# A nanobody against the helical face of a tetratricopeptide repeat protein

A tryptophan flanked by histidines marks the site studied here, on a tetratricopeptide repeat protein from Noviherbaspirillum. The site is mostly helical, and it also offers leucines, isoleucines, glutamines and a patch of acidic side chains. The binder was a nanobody of 126 residues, numbered sequentially along the chain and not by an antibody scheme. Every structure and binding outcome described here was computed, and none came from experiment.

Target sequence: MRTVSLSTAMTLSDLSESTFRRRIRRGEIRLLPLPGPGGREGIAIDPDAAYMNAAIAIDHWELVKAADRGDATAQTELALILQQHRKFRAAVYWLRLAAKRNDSHALHWLARCHLEGKGVARNEDKGIMLLARSALLGNVISAHQLAALRHGFVQHYSTQASTEPRMDGTRRPAFPPGA

Starting nanobody: QVQLVESGGGLVQAGDSLRLSCAASGRTFGIYTMGWFRQALGKEREFVAVINSKGDTTYYTDSVKGRFTISRDNAKNTVYLQMNSLKPEDTAVYYCARLFYFDKDYYSRPEVYPYWGQGTQVTVSS

Backbone model:
Amino acid sequence: MRTVSLSTAMTLSDLSESTFRRRIRRGEIRLLPLPGPGGREGIAIDPDAAYMNAAIAIDHWELVKAADRGDATAQTELALILQQHRKFRAAVYWLRLAAKRNDSHALHWLARCHLEGKGVARNEDKGIMLLARSALLGNVISAHQLAALRHGFVQHYSTQASTEPRMDGTRRPAFPPGA
Amino acid sequence: QVQLVESGGGLVQAGDSLRLSCAASGRTFGIYTMGWFRQALGKEREFVAVINSKGDTTYYTDSVKGRFTISRDNAKNTVYLQMNSLKPEDTAVYYCARLFYFDKDYYSRPEVYPYWGQGTQVTVSS
Repeated sequence: MRTVSLSTAMTLSDLSESTFRRRIRRGEIRLLPLPGPGGREGIAIDPDAAYMNAAIAIDHWELVKAADRGDATAQTELALILQQHRKFRAAVYWLRLAAKRNDSHALHWLARCHLEGKGVARNEDKGIMLLARSALLGNVISAHQLAALRHGFVQHYSTQASTEPRMDGTRRPAFPPGA
Repeated sequence: QVQLVESGGGLVQAGDSLRLSCAASGRTFGIYTMGWFRQALGKEREFVAVINSKGDTTYYTDSVKGRFTISRDNAKNTVYLQMNSLKPEDTAVYYCARLFYFDKDYYSRPEVYPYWGQGTQVTVSS
């Protein structure tokens, strides 16, 4: 039987956390023991359950299992599958977990989520900070994108400095297309 | 560890067609951008074609547009390069490469691809 943690099951469903938990209390969604120590409980992958994207879990079971167990590469890959299914908030959940483990690809993708406002509110400063972390960890695309942004900033700053001094020059260049 | 294995290379005459295949190990093939590069004797590796994870976005270097078609079969973990109207200047070792995400500004740069196949030789005689 395929079982996953409650958090993983929620990322595979369209239900809110509160609705998911209410249906568990009502017996409409059944908790089962998870493998391993601690007596933790989980959710069975059910191909007949309308609340769950069971096709994702079945088609990618080894990946979902590895992500559920904390494998950062698997978490990043699962996030990209979720993005392909337009599950952007669920994808951000997994990207954050992998980013905490310094997966440079997860940091790159999480940066793009913040820059584009996919699954999170758009936040260019956070996106740039995450891009820089990704580059520092050796991600080549992130390094190129950060270098391109730096050139744009220098050009903008030089143009602005030559025209007038500003007490609050908070104008920022947009992130280059295709980041 | 991901492995990429090219096949389908060989010796052909100018005007012939050839289809290259690249089989990828691993189970998440459908999330990756795939590219074809080539390296002629004494030259640097150059971009040929790229296809995004869904297969709905492709780019080609100018010298192969209209002659070469990149495609993928995500169920078979395979990317293809259909090469029609081959010319002697297409002679090269052809490499399959895997990129974790499509990027419209950097897809043609070999240094952004962390995973490469061993290559397959294509020789086009006049």

In the starting model, the binder's CDR1 lay against target L63, E77, L80 and Q84, while CDR3 reached from target T76 across H105 and W109 to I141 and Q145. Each mutant was compared with the parent sequence, meaning the best design at that point. All edits were made in the binder.

## The aromatic residues of CDR3

Consider Y101F, which removed the hydroxyl from a tyrosine that rested against target H108, W109 and I141 and hydrogen-bonded to N139. It worsened predicted binding and was dropped. The phenylalanine kept H108 and W109 and reached L80, but lost N139 and I141. The hydroxyl may have helped to position the ring.

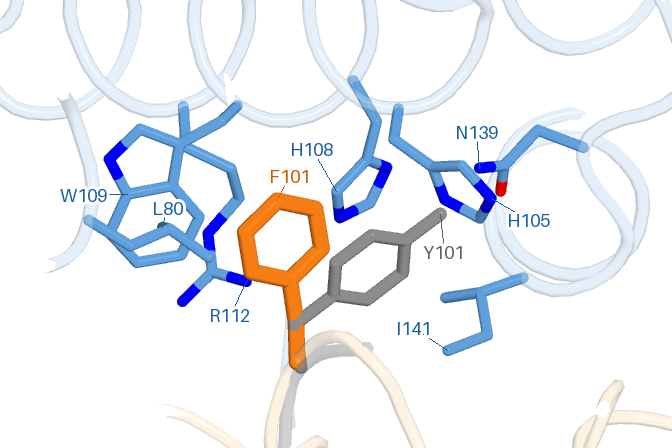
Y101F among target residues including H108, W109, N139 and I141, with the old side chain in gray, the new one in orange and the target in blue. Dashes in these pictures mark polar contacts in a single prediction; the discussion ignores those that don't recur across predictions.

F102Y added a hydroxyl to the next ring along, which only grazed target R112. Predicted affinity turned out about the same, and the parent was retained. The tyrosine made the same marginal contact, so its hydroxyl probably had little to engage.

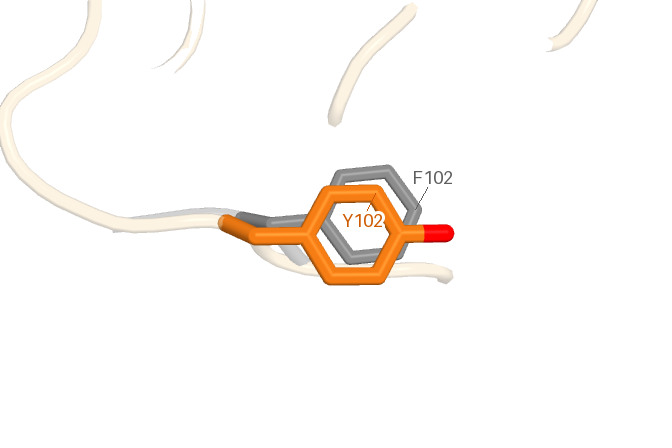
F102Y, with no target residue near enough to be drawn.

S53R and Y106F were made together. Binder S53 in CDR2 brushed target Q84, and Y106 lay against target I141 and H144. The pair impaired modelled binding and was discarded. The arginine came no more firmly against Q84, while F106 kept H144 but lost I141, as did binder D103. Looser packing around that isoleucine could explain the decline, although neither edit was tested alone.

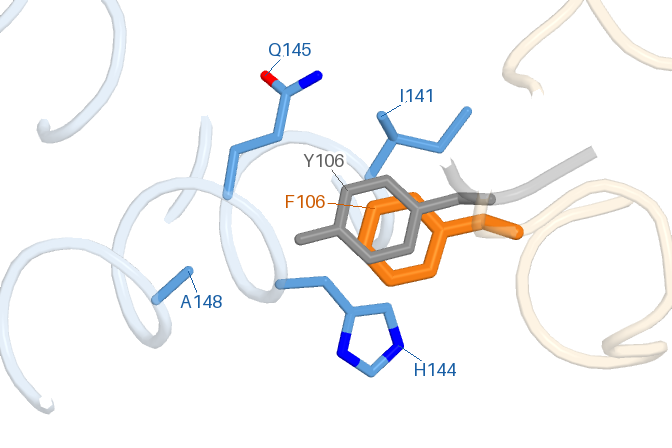
Y106F beside target I141, H144, Q145 and A148.

Y101R put a flexible, charged side chain in place of the ring that met target H108, W109, N139 and I141. It was expected to weaken binding and was rejected. Of those partners the arginine kept only W109, and it formed a hydrogen bond to target Q83. Binder E111 gained target V140, but binder L99 and D103 both left I141, and D103 lost its bond to target Q145. The tyrosine seemed to support the seating of the surrounding loop.

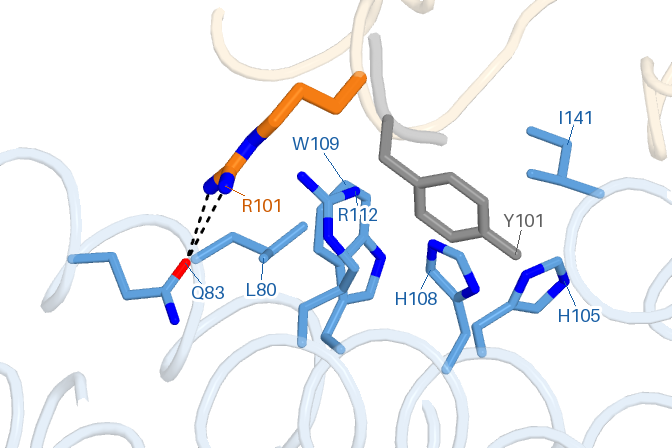
Y101R among target residues including Q83, H108, W109 and I141.

## CDR1 and CDR2 beside target L80 and Q84

The next mutant combined I31V and K54L. Binder I31 touched target E77 and L80, whereas K54 had no consistent partner. This mutant showed stronger predicted binding and became the parent sequence. The smaller valine sat against L80 and I81, a wholly nonpolar pairing, and the leucine settled against Q84, whose side-chain carbons can accept a hydrophobic neighbour. Either change, or both, could have supplied the gain.

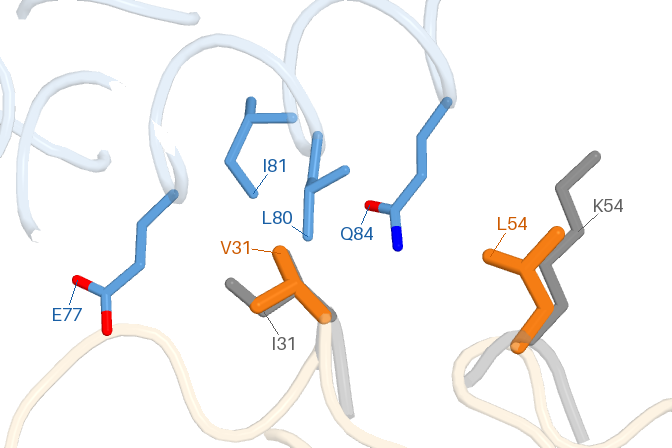
I31V and K54L with target E77, L80, I81 and Q84.

## Around target H105, W109 and I141

Y101F was then made in the new parent, where the tyrosine contacted target H108, W109, R112 and I141. It left the nanobody a far weaker binder by prediction and was set aside. No reliable bound arrangement emerged. This parent lacked a steady hydrogen bond from Y101 to target N139, so that bond alone could not account for the preference for tyrosine, and the contacts offered no full explanation.

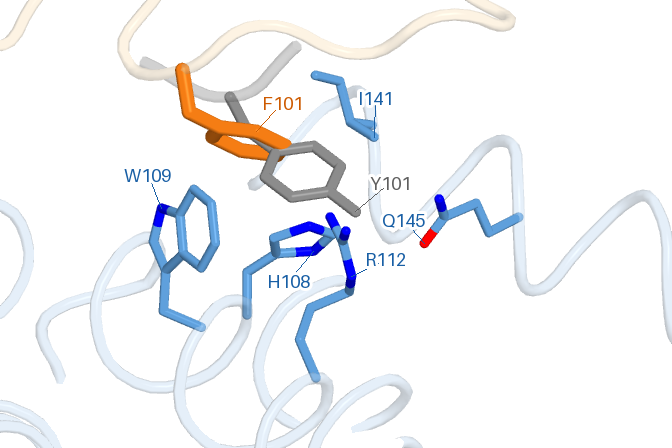
Y101F with target H108, W109, R112, I141 and Q145.

Consider next F100I, which replaced a ring lying across target T76, L80 and H105 with a branched aliphatic side chain. It left predicted binding essentially alone and was not adopted. The isoleucine lost T76 but kept L80 and H105, and its backbone hydrogen-bonded to target W109. Binder Y101 also gained a bond to H105. These polar contacts may have offset the lost packing.

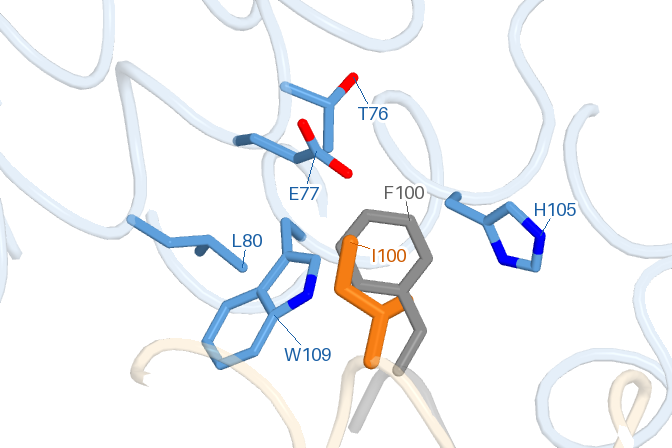
F100I with target T76, E77, L80, H105 and W109.

L54T and L99K exchanged two leucines for polar residues. Binder L54 had rested on target Q84, and L99 on target I141. Predicted affinity turned out far lower, and the parent stood. The mutant could not be placed on the target with confidence. A lysine charge beside an isoleucine was a plausible cost, as was shortening the side chain at Q84, but the two effects could not be separated.

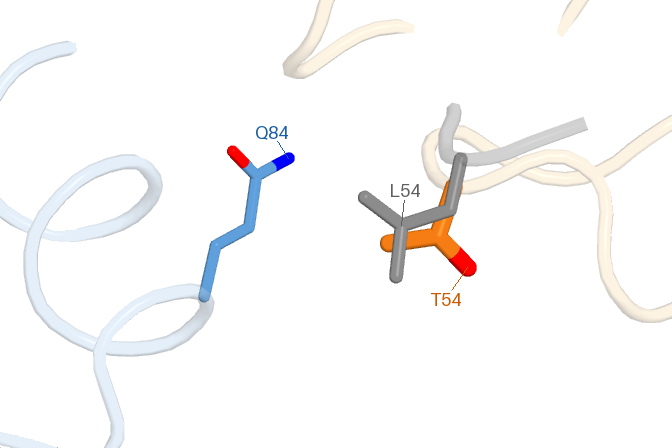
L54T beside target Q84.

P114E changed a proline near the end of CDR3 that made no lasting contact with the target. It improved modelled binding and was carried forward with I31V and K54L. The glutamate hydrogen-bonded to target H105, whose imidazole is a natural partner for a carboxylate. As a single edit it earned the credit, which probably reflected the new bond, though removing proline may also have relaxed the backbone.

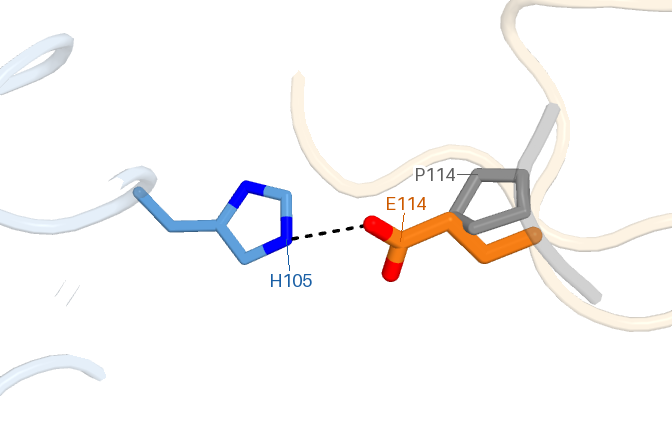
P114E beside target H105.

## The acidic patch facing CDR1

R27E and G30W altered CDR1 together. In this parent, binder R27 lay against target L63 and A74 and formed salt bridges with D71 and E77, while the backbone of G30 hydrogen-bonded to target Q84. The pair was expected to weaken binding greatly and was discarded. E27 lost the salt bridges and sat near the like charge of target E62. W30 met target H60 and I81, but the backbone bond was gone. New contacts from binder Y101 to target H108 and from binder Y106 to target I141 did not compensate. Charge reversal was a likely cause, although the bulky tryptophan may have shared the blame.

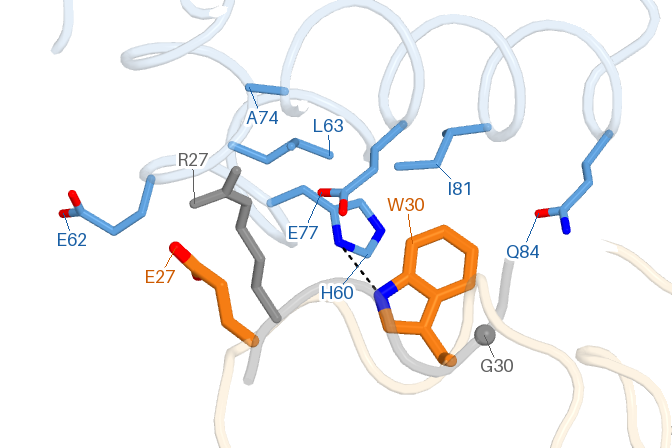
R27E and G30W among target residues including H60, E62, L63, E77, I81 and Q84.

## CDR3 between target L80 and H144

F100L and Y106K removed two rings at once. Binder F100 now covered target T76, L80, H105 and W109, and Y106 leaned on target H144. The mutant showed far weaker predicted binding than the parent and was dropped. It yielded no trustworthy complex. Since isoleucine had been tolerated at position 100, suspicion fell more on the lysine, but leucine differs in shape and could not be cleared.

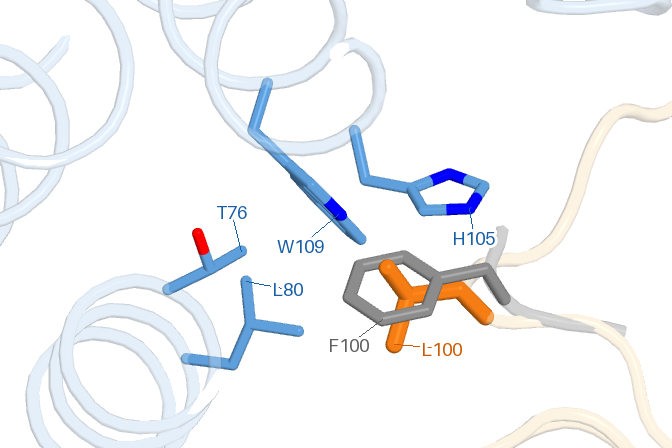
F100L with target T76, L80, H105 and W109, shown with the mutant laid onto the earlier design's pose.

Another mutant paired F100S with R109Y, replacing the same broadly contacting phenylalanine and a binder arginine that only skimmed target H144. The edits left the nanobody an equally good binder by prediction, and the parent was kept. The serine gave up T76, L80 and W109 but touched and hydrogen-bonded to H105, while the tyrosine rested against H144. Gains may have balanced losses. At least in this combination, position 100 did not need a large hydrophobic residue.

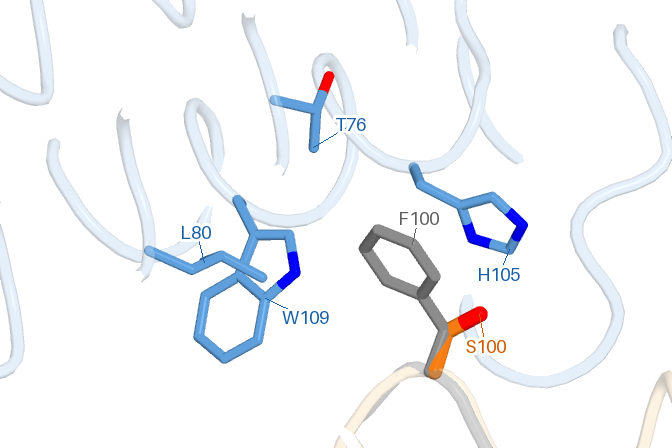
F100S with target T76, L80, H105 and W109.

## Target E77 and the rim of the site

Consider Y32R with D103G. Binder Y32 lay against target E77 and hydrogen-bonded to it, and D103 touched target I141 and bonded to Q145. The pair worsened predicted binding severely and was rejected. No dependable binding geometry was found. Arginine might seem a good match for a glutamate, but it lacks the tyrosine's shape, and glycine both removed a bonding side chain and probably loosened CDR3. Either could have been responsible.

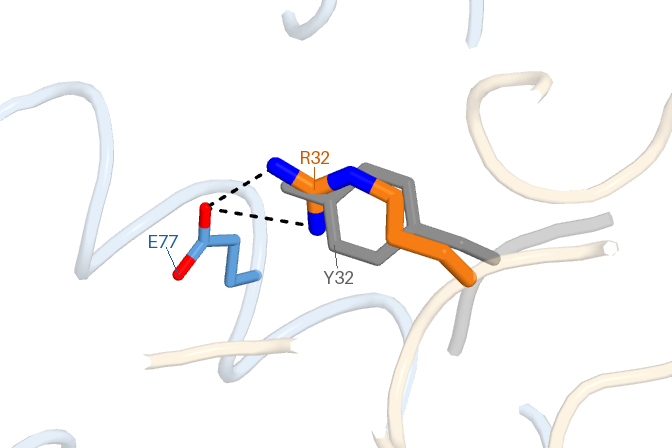
Y32R beside target E77.

Y32L and L54N changed the tyrosine bonded to target E77 and the leucine resting on target Q84. Modelled affinity turned out far lower, and neither edit was kept. Both new residues lacked steady partners, and although binder S53 gained a hydrogen bond to Q84 and binder F100 reached E77, these did not make up the loss. A leucine side chain cannot donate a hydrogen bond to a carboxylate, and asparagine offers little nonpolar surface, so both edits may have contributed.

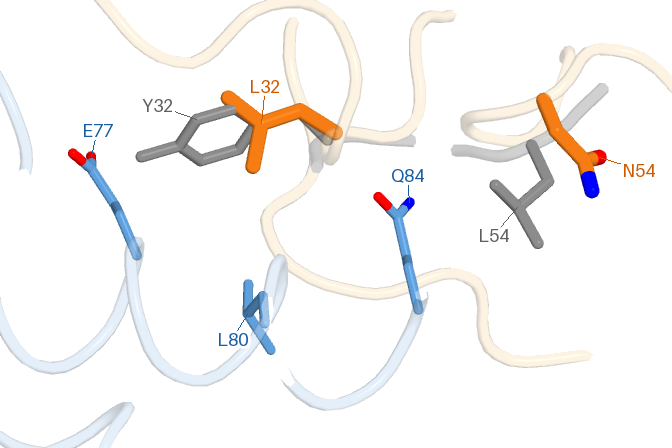
Y32L and L54N with target E77, L80 and Q84.

R109K kept the positive charge of the binder arginine that lay at the fringe of target H144. It did not appreciably move predicted binding, and the parent remained. The lysine made fuller contact with H144, but that extra packing at the rim was apparently worth little.

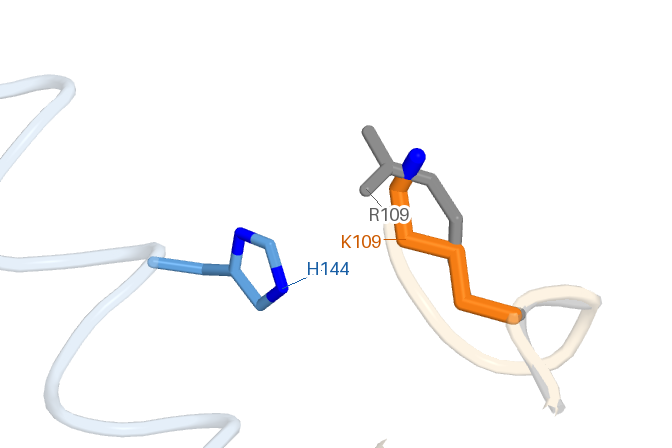
R109K beside target H144.

## The complete interface

The best design carried I31V, K54L and P114E. It was predicted to bind far better than the starting nanobody, and its interface was modelled with confidence.

Final nanobody: QVQLVESGGGLVQAGDSLRLSCAASGRTFGVYTMGWFRQALGKEREFVAVINSLGDTTYYTDSVKGRFTISRDNAKNTVYLQMNSLKPEDTAVYYCARLFYFDKDYYSRPEVYEYWGQGTQVTVSS

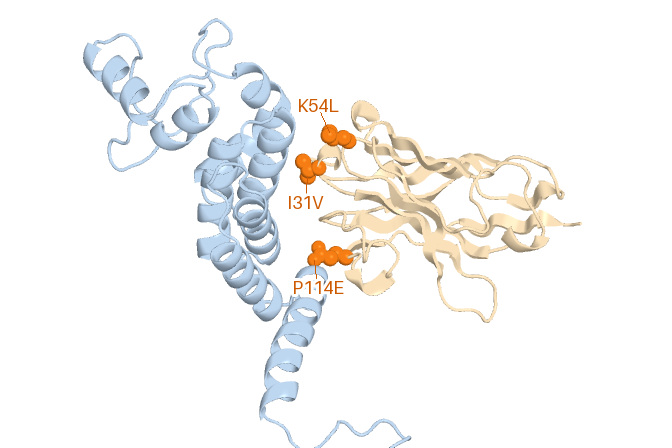
The whole final complex, with the target in pale blue, the binder in pale orange and the side chains that differ from the start as orange spheres.

## What this target wants from a binder

The predictions favor tyrosine at binder position 101, against target H108, W109 and I141, where both phenylalanine and arginine fared worse. They also favor glutamate over proline at 114, within reach of target H105. These preferences are the clearest because single edits established them.

The evidence elsewhere comes from paired edits and modelled contacts. At the acidic patch, it favors binder R27 facing target D71 and E77, with T28 and Y32 hydrogen-bonding to E77. Target L80, I81 and Q84 appear to suit nonpolar side chains, valine at 31 and leucine at 54, alongside the backbone of G30. Around target I141, H144 and Q145, the models favor keeping binder L99, D103, Y106 and V112.

Binder positions 100, 102 and 109 allow some variation, though none of it brought a predicted gain. The changes to avoid, each implicated only as part of a pair, are an acid at 27, bulk at 30, loss of tyrosine at 32 or 106, small polar residues at 54, lysine at 99 and glycine at 103.